Researcher: A glutamine sits in a loop of RuvC, the bacterial enzyme that resolves Holliday junctions, beside a helical surface rich in leucine and isoleucine. That site is the target for this minibinder.

The target sequence is MKIIGIDPGFGRMGYAIVEKTGQKEKLIEADCIQTKTGQKHEARLLQLGQSLETIIKKHKPQALAVEKLYFAKNQKTALAVAEARGVVLYLAGFYQLEVLEFSPLEIKMGLTGYGRADKNQIKKMLRLILKNNDLPKLDDATDAIAIALIGLSRAYPHLS

The starting binder is MSEREKALMRMRAYTRLRGEFPEADAIFAEQIVKALGAKSLEEFDEKLEEVIRLKKEKIEKTGLSDAYIFLKYGKNPDAFLDYLYKKD

In silico complex, binder last:
């Protein structure tokens, strides 16, 4: 079973592809989609969507896991993040991906057993579960790995 | 069991049970892991999926909601499992 995890963002969106076969969880790919500054807002959303579509076509995941949107401290970016998340959900609908949504609390609790887990505690669990010490440096990409693993645990062996 | 296998059991129990019972918390999930008493990750996955299947069958046969079953039995994992395994 192959899952794509998304950490939604406008200027930079984290994604991760994880796969489970038998008892082996494997990180296939994790990176960030970045949009070019200086382009019009709608052109940046188009660029984001085209990049994500290429990733979906390449990996052909069965489900898309995404973090639930909560109001951020900085209201200026909240609308742009919601628009970017809308592009993600549109593509999930278009490619008929099962959509799985998780709160930040659910991701932390599922990975570490602690709702207040910090980034280092999360990264330790990612390395343990994946048997992989070469996690990406960008927090958006590692956050997407976490979301993807929680989605994989929810969906394996069955999608609803 | 290895530390990795224990982490996977906790994560799968929590995320799967919350998918079936949105009210389920991490304490309930851990108690289910202990009550199932699996000796391997494969045995754990089989037992967990059996619990999920039995819950779905109880919903279908009784018409009870997920919330009602969790409210009535969710504080006691042994009573919860006994209810699911009980034949009608």

How do they meet?

Modeller: Every structure and binding effect here comes from prediction, not from laboratory measurement. The binder's first helix lies across the target from Ile129 to Glu106, while its third helix reaches that glutamine, Gln23, and Pro157.

Researcher: What does the mutation E49Q do in the third helix?

Modeller: It is predicted to bind more tightly and becomes the running best. Binder residue 49 loses its charge but still rests on target Pro157. Elsewhere, binder Met11 gains contact with target Leu111, and binder Met11 and Arg12 form backbone hydrogen bonds to target Ser153. The local contact alone doesn't explain the gain.

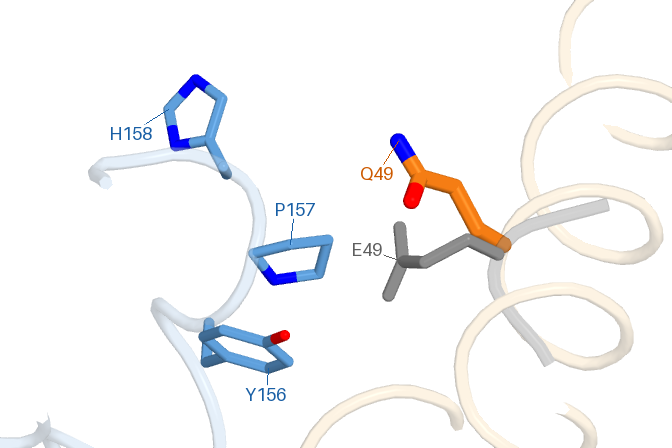
E49Q near target Tyr156, Pro157 and His158, with the old side chain gray, the new one orange and target residues blue. In every panel, a dashed line is a polar contact in that particular model; the description keeps to bonds found in a majority of the models.

Researcher: What about M11N, in the first helix?

Modeller: Predicted binding is far weaker, with no reliable placement of the binder. Its Met11 nestles among target Gly110, Leu111, Ile129, Ile150 and Ser153. Short, polar asparagine probably cannot fill that largely hydrophobic space.

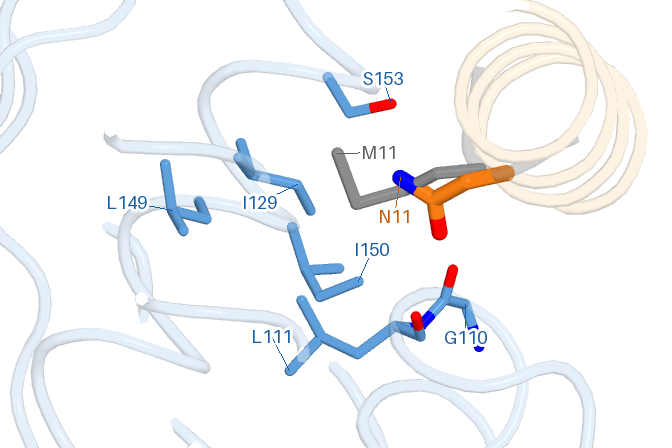
M11N overlaid on the earlier pose, with target Leu111, Ile129 and Ile150.

Researcher: And R18P, further along that helix?

Modeller: This mutant is predicted to bind far more weakly, and its position is uncertain. Binder Arg18 forms a salt bridge with target Glu106. Proline removes the charge and tends to break helices, so either could be responsible.

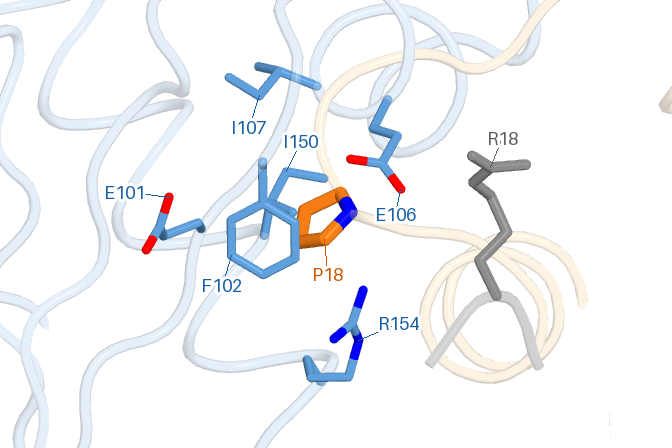
R18P overlaid on the earlier pose, near target Glu106 and Arg154.

Researcher: How does L8K fare?

Modeller: It is expected to bind more weakly. Binder Leu8 lies against target Glu25 and Ile129. Lysine gains a salt bridge to Glu25 and a hydrogen bond to the target's Gln23 backbone, but leaves Ile129, while binder Arg4 loses its own bonds to Glu25 and Gln23. The lysine seems to take over its neighbour's partners at the cost of hydrophobic contact.

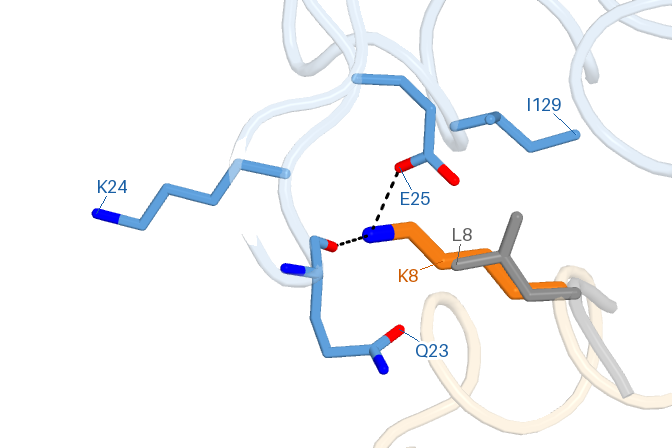
L8K with target Gln23, Glu25 and Ile129.

Researcher: Suppose R12Y and R18Y come together.

Modeller: The pair is predicted to bind far more weakly, without a dependable pose. Binder Arg12 has a salt bridge to target Glu25 and hydrogen bonds to Gln23 and Ser153, while binder Arg18 pairs with target Glu106. Neutral tyrosines can replace neither salt bridge, though the two effects cannot be separated.

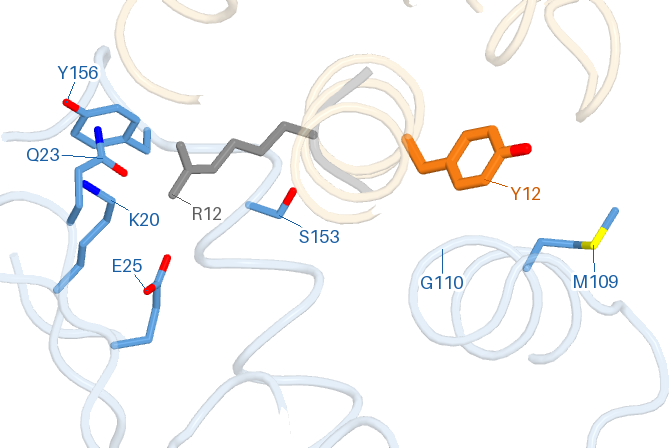
R12Y overlaid on the earlier pose, with target Gln23, Glu25 and Ser153.

Researcher: What happens with R4K and L8V?

Modeller: Modelled binding is much weaker. Binder Lys4 keeps arginine's contacts with target Leu128, Ile129 and Lys131, but loses the Glu25 salt bridge and the bond to the Gln23 backbone. Binder Val8 still touches target Glu25 and Ile129, while binder Met11 loses Leu111. Both replacements are smaller and may seat the helix less well, but neither is isolated.

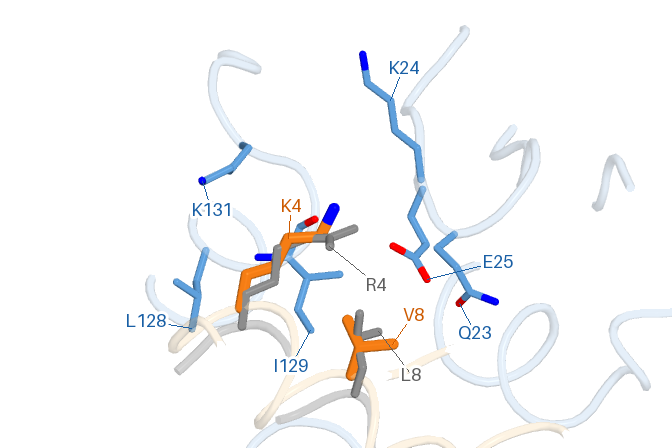
R4K and L8V with target Gln23, Glu25, Leu128 and Ile129.

Researcher: And R12M on its own?

Modeller: That is predicted to bind far more weakly, and no convincing complex emerges. Methionine offers length without charge or side-chain hydrogen-bond donors. Binder Arg12's links to target Glu25 and Gln23 therefore seem valuable, despite the like charge of target Lys20 nearby.

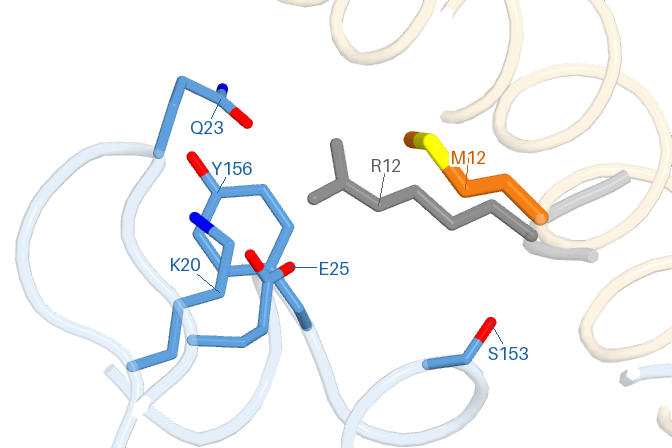
R12M overlaid on the earlier pose, with target Lys20, Gln23 and Glu25.

Researcher: What does R4D do?

Modeller: Far weaker binding is predicted, with the docking left unresolved. Binder Arg4 spans the target's Gln23 and Ile129 backbones and pairs with Glu25. Aspartate is probably too short to do so, and it shares Glu25's charge.

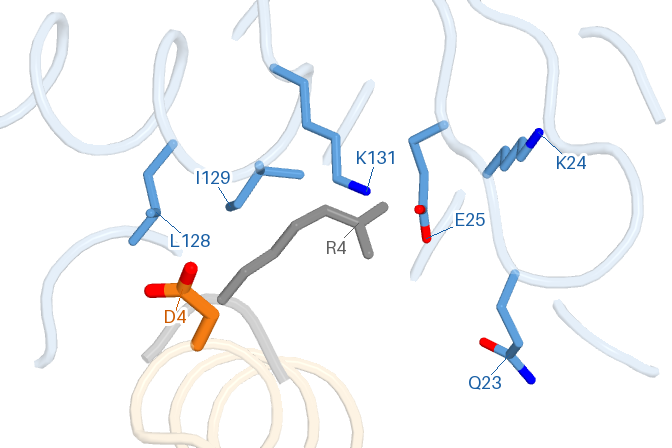
R4D overlaid on the earlier pose, with target Gln23, Glu25 and Ile129.

Researcher: How about R16V with G19A?

Modeller: The mutant is predicted to bind more weakly. Binder Arg16 lies against target Arg154 and hydrogen-bonds to the backbones of Ser153 and Tyr156, whereas valine only touches Pro157. Binder Ala19 meets target Arg154 more fully than glycine does, but binder Met11, Arg12 and Thr15 lose backbone hydrogen bonds. The lost polar contacts may outweigh the added packing, though each mutation's share is unknown.

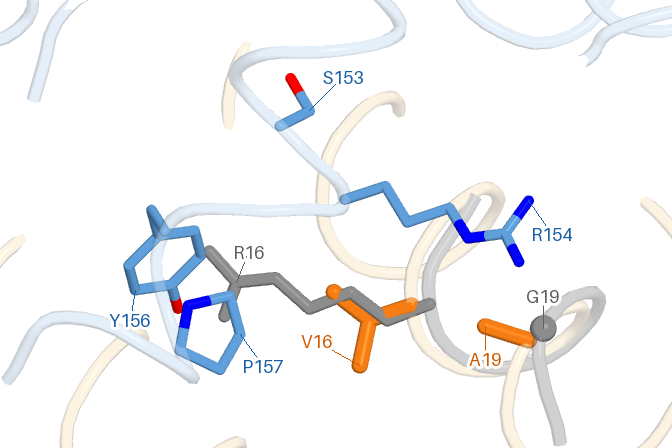
R16V and G19A with target Ser153, Arg154, Tyr156 and Pro157.

Researcher: What comes of L8F with E42Q?

Modeller: Together they are expected to bind much more weakly. Binder Phe8 retains target Glu25 and Ile129, but binder Gln42 only grazes target Gln23, which the glutamate rests against. Binder Arg4 trades a backbone bond at Gln23 for one at Leu128, and binder Met11 loses Leu111. The bulky ring may shift the helix, or the change at 42 may matter more.

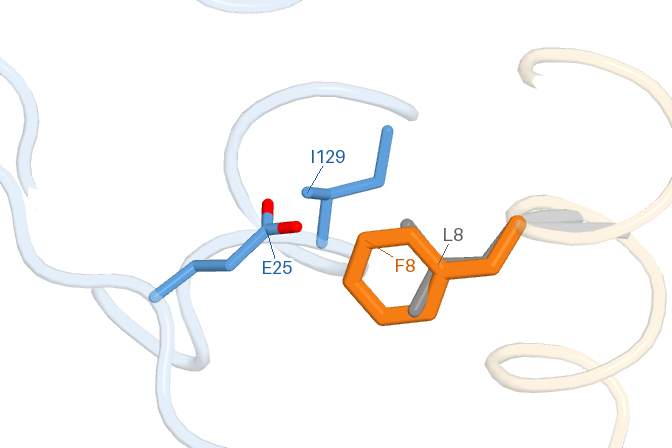
L8F with target Glu25 and Ile129.

Researcher: And Q49H?

Modeller: Predicted binding is essentially unchanged, so Gln49 stays. The histidine touches target His158 instead of Pro157. Binder Met11 and Arg12 lose their backbone bonds to target Ser153, suggesting those bonds are not decisive.

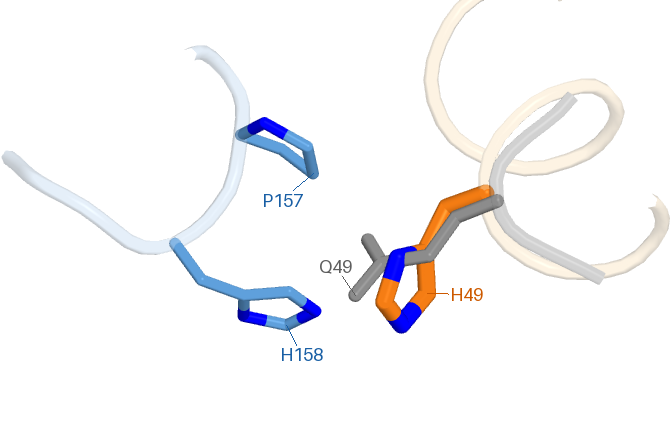
Q49H with target Pro157 and His158.

Researcher: What about E3L, A7Y, R10K and R18K together?

Modeller: This mutant is predicted to bind far more weakly and has no trustworthy pose. In the running best, binder Glu3 and Ala7 brush target Leu128, Ala7 also brushes Met125, and Arg10 has no consistent partner. Tyrosine might crowd the interface, or binder Lys18 might pair less well with target Glu106, but no single cause can be assigned.

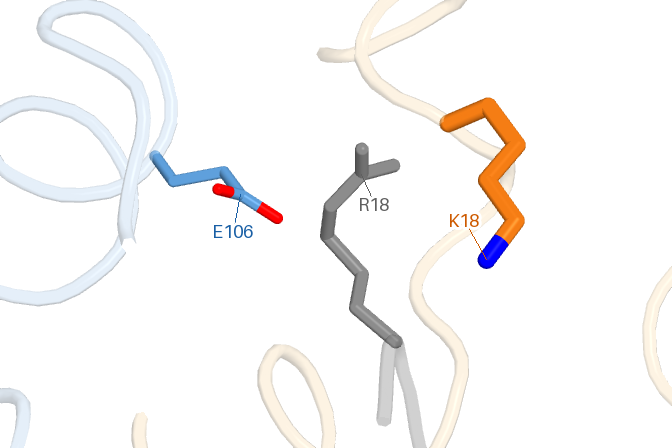
R18K overlaid on the earlier pose, with target Glu106.

Researcher: How does D45S turn out, in the third helix?

Modeller: Weaker binding is predicted. Binder Asp45 hydrogen-bonds to target Gln23 and touches Tyr156, while serine holds neither, probably for lack of reach. Binder Arg4, Met11 and Arg16 also lose contacts with target Gln23, Leu111 and Tyr156, respectively.

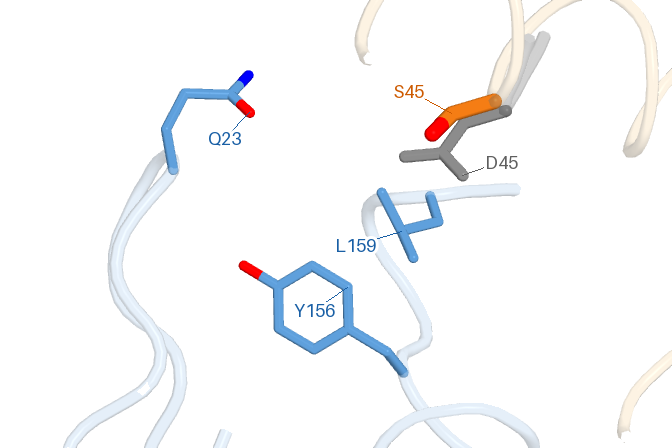
D45S with target Gln23, Tyr156 and Leu159.

Researcher: What do A26Y and K55Y do?

Modeller: They are predicted to bind more tightly, and both enter the running best. In the binder's second helix, Ala26 scarcely reaches target Met109, whereas Tyr26 lies against Met109 and Gly113. Binder Thr15 also gains a bond to the target's Arg154 backbone, while binder Arg12 loses one to Ser153. Binder residue 55 has no lasting target contact either way. Tyr26's broad ring is the likelier contributor, but it is not tested alone.

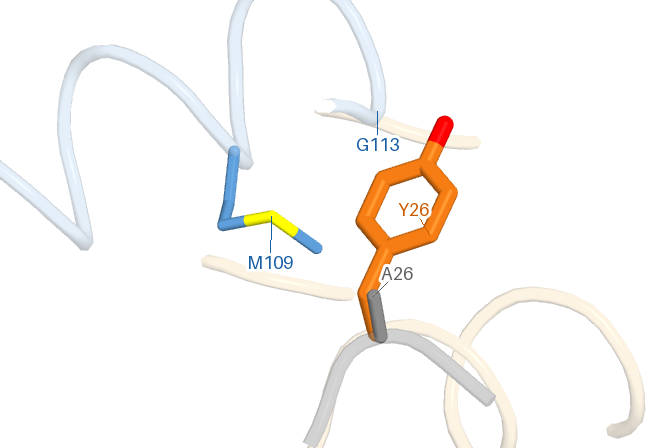
A26Y with target Met109 and Gly113.

Researcher: And the binder mutations E23S, V33A, E42D and D78E?

Modeller: The mutant is expected to bind more tightly, and all four are kept. Binder Asp42 hydrogen-bonds to target Gln23, where glutamate simply rests against it. Binder positions 23, 33 and 78 stay clear of steady target contact. The shorter acid may position its carboxylate better, although indirect effects from the others remain possible.

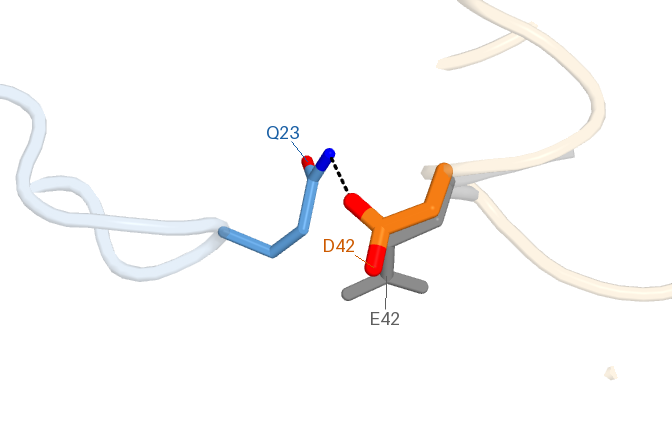
E42D with target Gln23.

Researcher: Which design is best overall?

Modeller: That last mutant, carrying E23S, A26Y, V33A, E42D, E49Q, K55Y and D78E. It is predicted to bind far more tightly than the start, with a confidently modelled interface.

Its sequence is MSEREKALMRMRAYTRLRGEFPSADYIFAEQIAKALGAKSLDEFDEKLQEVIRLYKEKIEKTGLSDAYIFLKYGKNPEAFLDYLYKKD

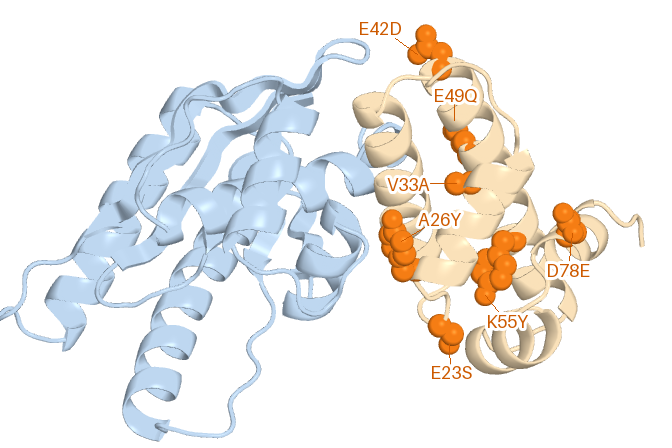
The final complex, with the target pale blue, the binder pale orange and side chains that differ from the start as orange spheres.

Researcher: So what does this target want from a binder?

Modeller: The predictions favor a first helix with hydrophobic Leu8 and Met11 against target Ile129, and Met11 also reaching Leu111 and Ile150. Around them they favor arginines: binder Arg4 for the target's Gln23 and Ile129 backbones, Arg12 for Glu25 and Gln23, Arg18 for Glu106 and, less certainly, Arg16 for the Ser153 backbone. Binder Tyr14 and Thr15 contribute contacts but are never varied.

Beyond that helix, they favor aspartate at binder 45 and, tentatively, at 42 to hydrogen-bond with target Gln23, a neutral polar residue at 49, and probably an aromatic ring at 26 over target Met109. They disfavor asparagine at 11, lysine at 8, an acid at 4, serine at 45, proline at 18 and losing the charge at 12.